Student: A tryptophan sits on a strand at this site on the target, a lactococcin 972 family bacteriocin from Streptococcus. The binder is an antibody Fv, numbered sequentially along its heavy chain (HC) and light chain (LC).

Target: MKKSIKKIITTSLLALTLAGAGGSIVSAATVWYKGTAVYWDYGRTAGLWSYSNVQSSVYEHSATANGAFSGWESPGVEARVSKFIGTGTAECYWNCR

Starting binder: VH: EVQLVQSGAEVKKPGSSVKVSCKASGGTFSDSAFSWVRQAPGQGLEWMGGIVPDPGTTNYAQKFQGRVTITADESTSTAYMELSSLRSEDTAVYYCARGVGDDDDEDPPSWGQGTLVTVSS VL: NFMLTQPHSVSESPGKTVTISCTRSSGKGKGQPYYWYQQRPGSAPTTVIYRNDERPSGVPDRFSGSIDSSSNSASLTISGLKTEDEADYYCQSEDVFTNLHVFGGGTKLTVL

Backbone model:
């Protein structure tokens, strides 16, 4: 079987503390797909939105935030998505193929 | 663990070309990214360029753009670096290095043993 | 293009801790990966830290890597110094958007 499925990497950036209303939790990471670095900027902005931004210079890539899906982007084109979550937990994902 | 074995030392004349090989054993070649790094006598490490064999993407340091060609042959698990228009300042040890795996995989970059290329008239 | 600046040399006594810095000239941003290599005379480099702070199997846990985004830098820390740690140390980073890589100039560590 040709490997056409993505590695599933599940990383949640947990919710902003409610006591600090309006804060943001922002993370940037380098993640790796087949030995190549992949840019992943994810978090919670303005206290109420999750977001996921992904970019690979080599592979098609995608971003997901709380079920919202960016679509697959070509190498060098940033995949971006955000989702209104209110007080919910930010669940952000990246993928390559 | 992945092992990288490079071709033997070479003596070259100015103006010629050299092609150094790097054979990977162990692991999956197509899950790798390869870099070529050189070190002139008494000097530091200098990145020349790299290749991702699948899908074949190459990238070169600006200093070497136009003189270096990096290729890979998946059927033999071998990466190659060819440097043309050699000059005496290209005398160096040339290393290949390999990064493998996805975010949660275990393999650090591994290094070949180095290939001495001497450019003299 | 960017540069990585390391101190040319550092020294410290056995049992002590040393930190080697690696400062990036430009390309500020989250998620820029750093790597650290050890090279003894006459030998190929070996990886002591990869992917910012991960240690290969066989590298003692007294080696650690860290990143400071505010100063746009990475650090290699070696605690409990041993004479066998005497070597040249190089940092490497990349621009994840262009896949271009750069090495620092190297740091000679002397253990007195």
């Amino acid at each position: 079987m040709k490997k056409s499925i993505k590695k599933i990497i599940t990383t949640s950036l947990l919710a902003l503390t409610l006591a600090g209303a309006g804060g943001s939790i922002v993370s940037a990471a380098t993640v790796w797909y087949k030995g190549t670095a992949v840019y992943w900027d994810y978090g919670r902005t303005a206290g109420l939105w999750s977001y996921s931004n992904v970019q690979s210079s080599v592979y098609e890539h995608s971003a997901t935030a709380n079920g919202a899906f960016s679509g697959w982007e070509s190498p060098g084109v940033e995949a971006r998505v955000s989702k209104f979550i209110g007080t919910g937990t930010a669940e952000c994902y990246w993928n390559c193929r | 663990e992945v092992q990288l074995v490079q071709s033997g030392a070479e003596v070259k004349k100015p103006g010629s070309s050299v092609k150094v090989s790097c054979k990977a054993s162990g692991g999956t070649f197509s899950d790798s990214a390869f870099s070529w790094v050189r070190q002139a006598p008494g000097q530091g490490l200098e990145w020349m360029g790299g290749i991702v064999p699948d899908p074949g993407t190459t990238n070169y340091a600006q200093k070497f753009q136009g003189r270096v060609t990096i290729t890979a042959d998946e059927s033999t698990s071998t990466a190659y670096m060819e440097l043309s228009s050699l000059r005496s300042e290209d005398t160096a040890v040339y290393y290949c290095a390999r990064g493998v795996g996805d975010d949660d995989d275990e393999d650090p970059p591994s290094w070949g043993q180095g290939t001495l290329v001497t450019v003299s008239s | 293009n960017f540069m990585l600046t390391q101190p040319h040399s550092v020294s410290e006594s056995p049992g002590k801790t040393v930190t080697i810095s690696c400062t990036r000239s430009s390309g500020k941003g989250k998620g820029q990966p750093y790597y650290w290599y050890q090279q003894r005379p006459g030998s190929a480099p070996t990886t002591v830290i990869y992917r910012n702070d991960e240690r290969p199997s066989g590298v003692p846990d007294r080696f650690s890597g860290s990143i400071d985004s505010s100063s746009n830098s990475a650090s290699l820390t070696i605690s409990g110094l041993k004479t066998e740690d005497e070597a040249d140390y190089y940092c490497q980073s990349e621009d994840v958007f262009t896949n271009l890589h750069v090495f620092g100039g190297g740091t000679k560590l002397t253990v007195l």

Tutor: All structures and binding effects here come from assessing computer-generated interfaces, not from measurement. Each trial is compared with the parent, the best design so far.

Student: How would a binder carrying LC K30F and LC R51I fare?

Tutor: Likely far worse. In the parent, LC Lys30 rests against target Ala28, and LC Arg51 against target Trp32. Both replacements remove a positive charge, but without a reliable pose the cause is unclear.

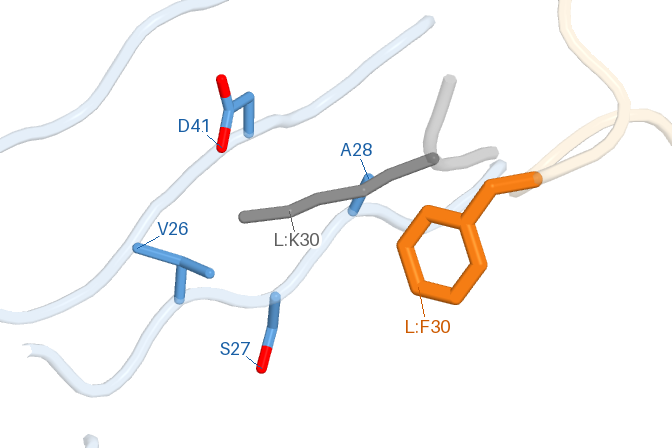
LC K30F near target Ala28 and Asp41, with the old side chain gray, the new orange and target residues blue. Only one of the repeated predictions is pictured each time, with dashes for its possible hydrogen bonds; the discussion ignores those that don't recur across predictions.

Student: Does HC D31Y with LC E94Y retain less affinity?

Tutor: Yes, far less is predicted. HC Asp31 grazes target Lys34 and Gly35, and LC Glu94 grazes target Ala37. Tyrosines might crowd these margins, though their placement is uncertain.

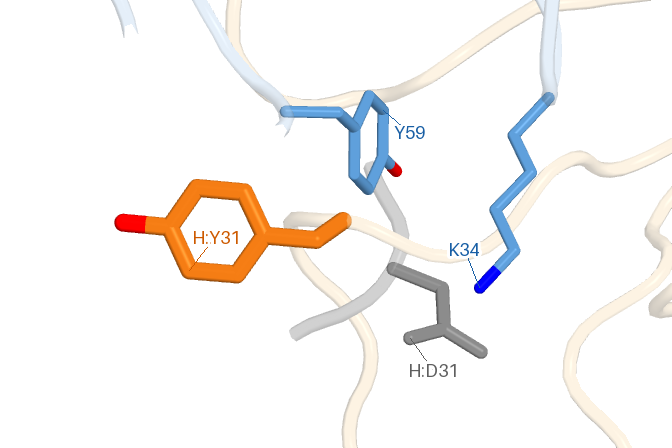
HC D31Y near target Lys34 and Tyr59.

Student: How do HC T57E and HC D102E change binding?

Tutor: They erode predicted binding. HC Thr57 skims target Val58, while HC Asp102 contacts target Tyr33, salt-bridges Lys7 and hydrogen-bonds to the Lys34 backbone. Longer glutamate may fit poorly, but no dependable pose shows this.

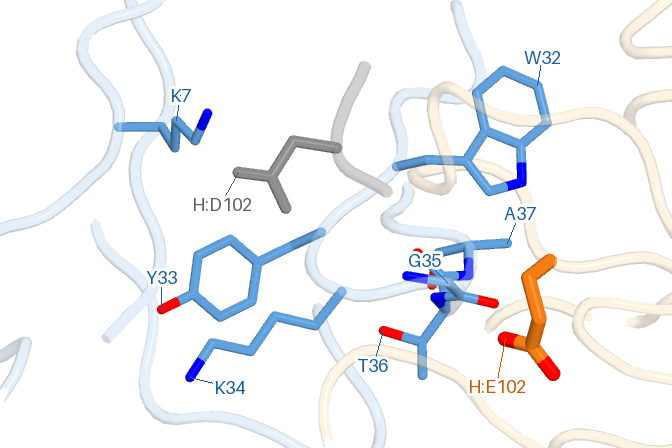
HC D102E, laid onto the parent's pose, near target Lys7, Tyr33 and Lys34.

Student: How would HC V52M and LC R51A change engagement?

Tutor: They are expected to weaken it greatly. HC Val52 nestles against target Thr36 and Val58, where methionine may be too long, and alanine probably cannot reach target Trp32. The variant's geometry is unresolved.

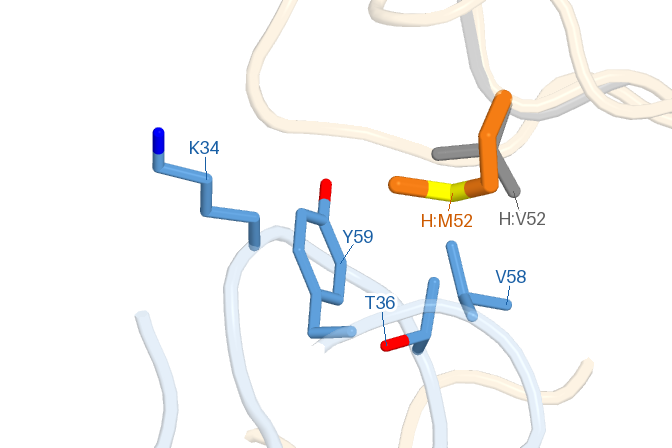
HC V52M, laid onto the parent's pose, near target Thr36 and Val58.

Student: With HC A33S and HC V100E, does the binder hold on differently?

Tutor: Yes, it is predicted to hold better, and becomes the parent. Two marginal positions gain hydrogen bonds: HC Ser33 to the target's Gly35 backbone, and HC Glu100 to target Trp32, which HC Asp103 now also lies against. Either replacement could be responsible.

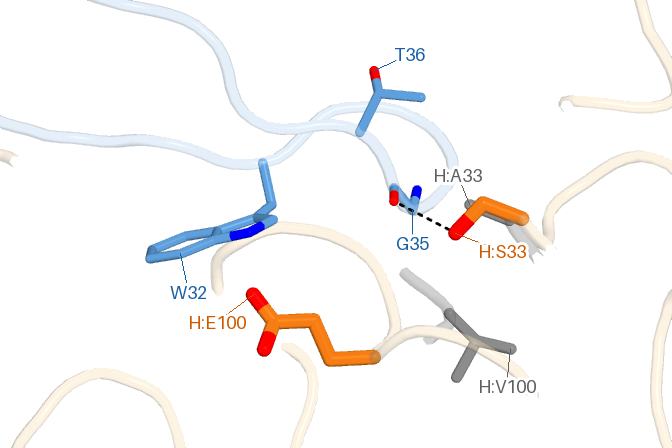
HC V100E and HC A33S near target Trp32, Gly35 and Thr36.

Student: Do HC D102Q and LC Y35V disrupt association?

Tutor: Yes, modelled association weakens. HC Gln102 keeps the hydrogen bond to the target's Lys34 backbone but loses that to Gly35. Valine gives up LC Tyr35's light touch on target Trp32.

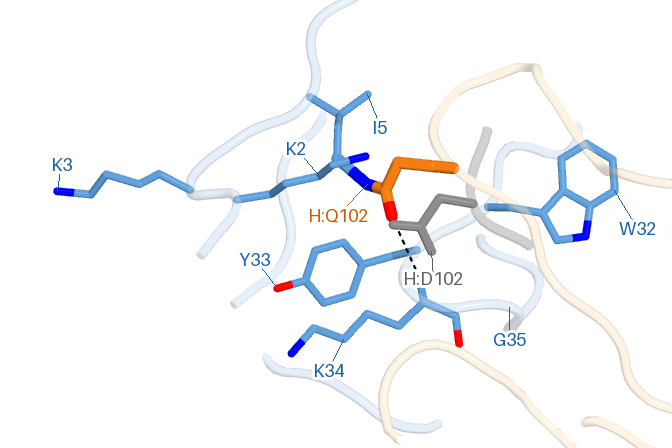
HC D102Q near target Tyr33, Lys34 and Gly35.

Student: How would HC G99K with HC E106Y fare?

Tutor: Likely better, and both carry forward. Neither position had a steady contact; now HC Lys99 brushes target Gly35, and HC Tyr106 covers target Trp32 and Gly35, a surface plausibly suited to a flat ring. HC Gly101 regains backbone hydrogen bonds with target Lys34 and Gly35, although HC Glu100 lets go of Trp32.

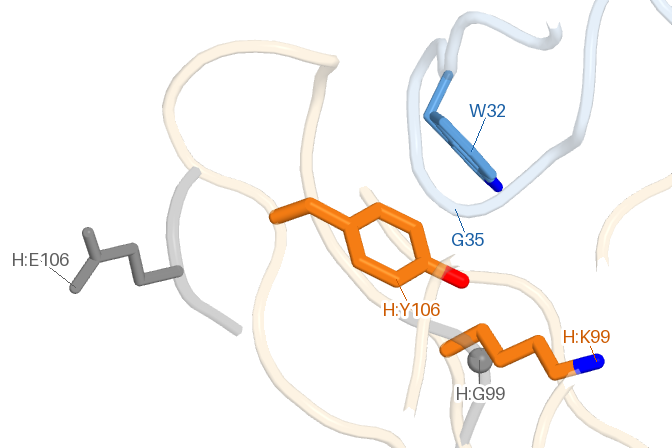
HC E106Y and HC G99K near target Trp32 and Gly35, with the old binder laid onto the new pose.

Student: Does HC K99A with HC Y106E retain less affinity?

Tutor: Yes, computed affinity falls sharply. HC Ala99 still meets target Gly35, but the tyrosine's packing and HC Gly101's backbone bonds vanish. New polar contacts elsewhere apparently cannot compensate, suggesting that the ring matters.

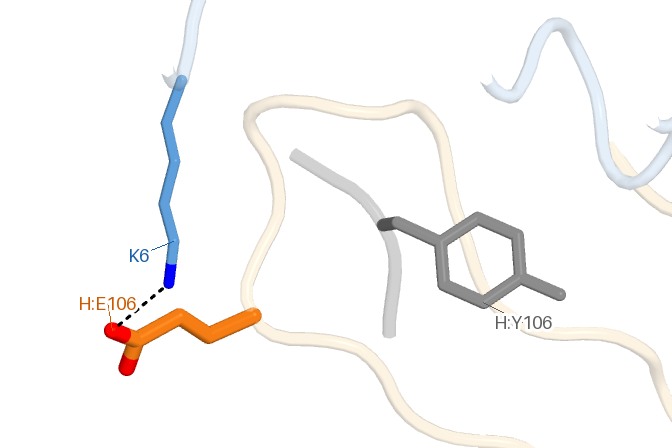
HC Y106E near target Lys6, with the old binder laid onto the new pose.

Student: What do HC D103N and LC P33A do to binding?

Tutor: They severely erode predicted binding. HC Asn103 keeps its hydrogen bonds to target Trp32 but stops packing against it. Target Thr30 loses both the proline's contact and its hydrogen bond with LC Gly31, perhaps because proline shapes that loop.

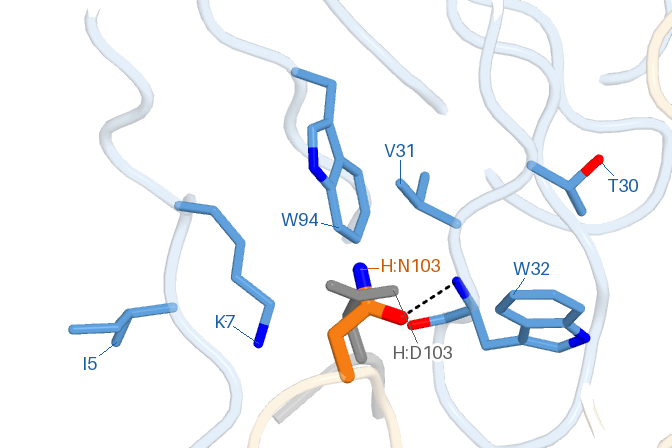
HC D103N near target Val31 and Trp32.

Student: How would HC D107N and LC L100Y affect engagement?

Tutor: They strengthen modelled engagement, making this the parent. Neither position steadily touches the target before or after, so contacts do not explain the gain.

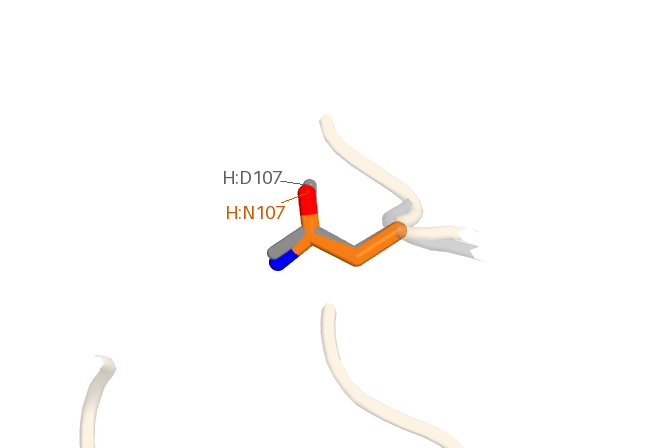
HC D107N, with no target residue close enough to draw.

Student: Do LC Y35F and LC F97W alter the binder's hold?

Tutor: Not really; it is predicted to be similar, so the parent stays. Lacking the hydroxyl, LC Phe35 trades a hydrogen bond to target Trp32 for packing. LC Trp97 keeps target Tyr39 and Gln55, adding Glu78 and a hydrogen bond to Gln55, while HC Tyr106 leaves target Gly35. These changes may cancel.

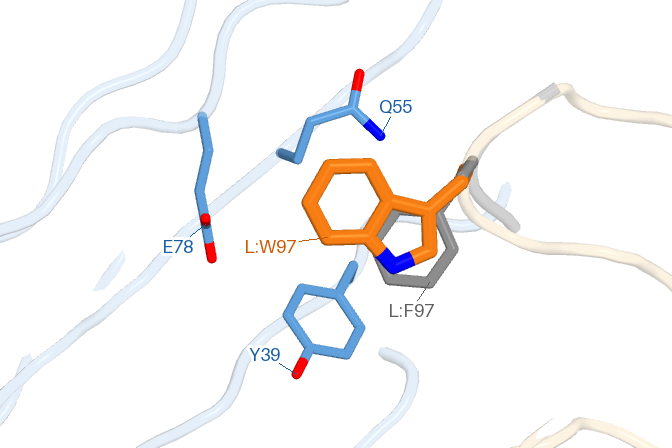
LC F97W near target Tyr39, Gln55 and Glu78.

Student: Do HC D102L and LC R51F disrupt association?

Tutor: Yes, badly, in the prediction. Leucine cannot make the aspartate's hydrogen bond to the target's Lys34 backbone, and phenylalanine removes the positive charge beside target Trp32. With no trustworthy pose, these remain possible reasons.

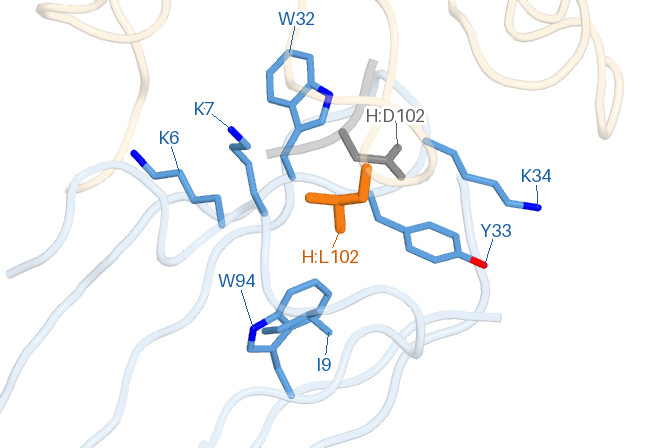
HC D102L near target Tyr33 and Lys34.

Student: How would a binder with HC T57W and HC D103K compare?

Tutor: Likely far worse. HC Trp57 gains packing on target Val58 and a hydrogen bond to the Ser57 backbone. However, HC Lys103 keeps only its backbone pairing with target Trp32, losing the aspartate's additional hydrogen bond and its packing on Val31 and Trp32. Those losses may dominate.

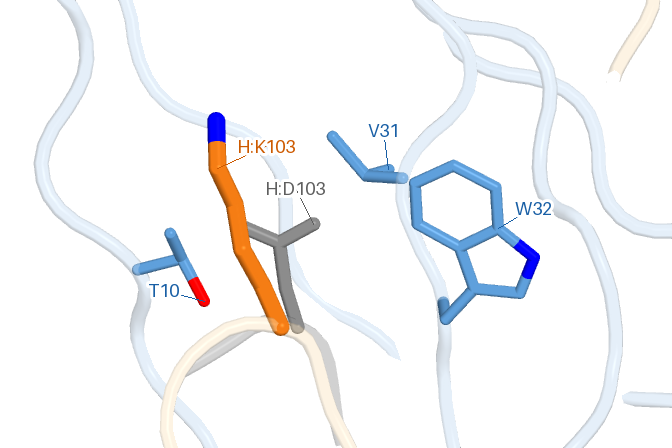
HC D103K near target Val31 and Trp32, with the old binder laid onto the new pose.

Student: Does HC K99N with LC P33L retain less affinity?

Tutor: Yes, much less is expected. Both positions keep their partners, but LC Gly31 again loses its bond to target Thr30, and HC Ser33 and HC Tyr106 stop packing against target Gly35. Altered loop shape is a plausible cause.

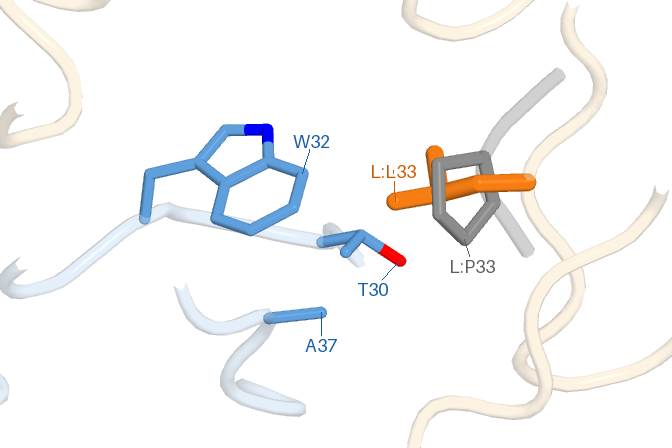
LC P33L near target Thr30, Trp32 and Ala37.

Student: How do LC R51K and LC F97Y change binding?

Tutor: They reduce computed binding. Lysine still meets target Trp32, and tyrosine still meets target Tyr39 and Gln55, so the contacts leave this unexplained.

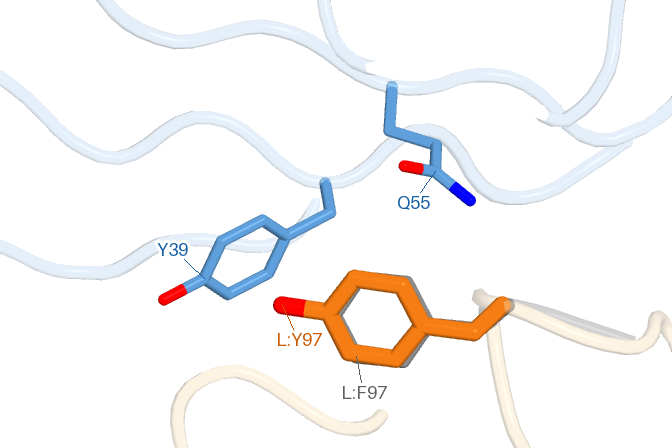
LC F97Y near target Tyr39 and Gln55.

Student: How would HC D54I and HC D103N change engagement?

Tutor: Predicted engagement is about unchanged, and the parent stays. HC Ile54 keeps its backbone bond to target Tyr59, while the salt bridge to target Lys34 passes to HC Asp31. HC Asn103 retains the aspartate's contacts and adds target Trp94. This hints that LC P33A drives the loss in the earlier HC D103N pairing.

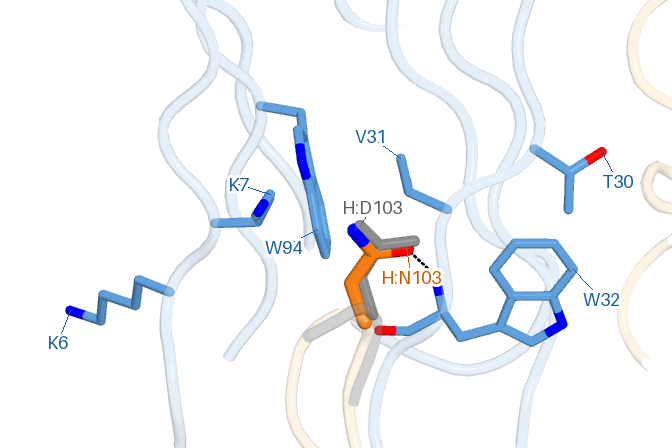
HC D103N near target Val31, Trp32 and Trp94.

Student: Which design is best overall?

Tutor: The one combining HC A33S, G99K, V100E, E106Y and D107N with LC L100Y. It is predicted to bind far better than the start, with a confidently modelled interface.

Final binder: VH: EVQLVQSGAEVKKPGSSVKVSCKASGGTFSDSSFSWVRQAPGQGLEWMGGIVPDPGTTNYAQKFQGRVTITADESTSTAYMELSSLRSEDTAVYYCARKEGDDDDYNPPSWGQGTLVTVSS VL: NFMLTQPHSVSESPGKTVTISCTRSSGKGKGQPYYWYQQRPGSAPTTVIYRNDERPSGVPDRFSGSIDSSSNSASLTISGLKTEDEADYYCQSEDVFTNYHVFGGGTKLTVL

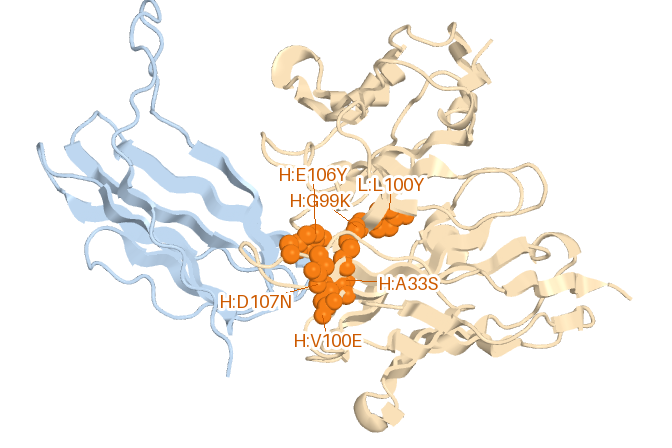
The final complex, target pale blue and binder pale orange, with side chains that differ from the start as orange spheres.

Student: What does this target want from a binder?

Tutor: The predictions favor surrounding target Trp32 with an aromatic ring at HC 106, proline at LC 33, tyrosine or perhaps phenylalanine at LC 35, and arginine at LC 51, whose flat, charged end may suit the indole.

They also favor hydrogen bonds to the target backbone from Trp32 to Gly35, supplied by HC Gly101, HC Asp102 and aspartate or possibly asparagine at HC 103. On the flanks, compact HC Val52 and HC Pro55 cover target Val58 and Tyr59, while phenylalanine or tryptophan at LC 97 meets target Tyr39 and Gln55.

They argue against replacing LC Arg51, LC Pro33 or HC Asp102, and against lysine at HC 103 or glutamate at HC 106. Because every replacement comes paired with another, each preference is an inference.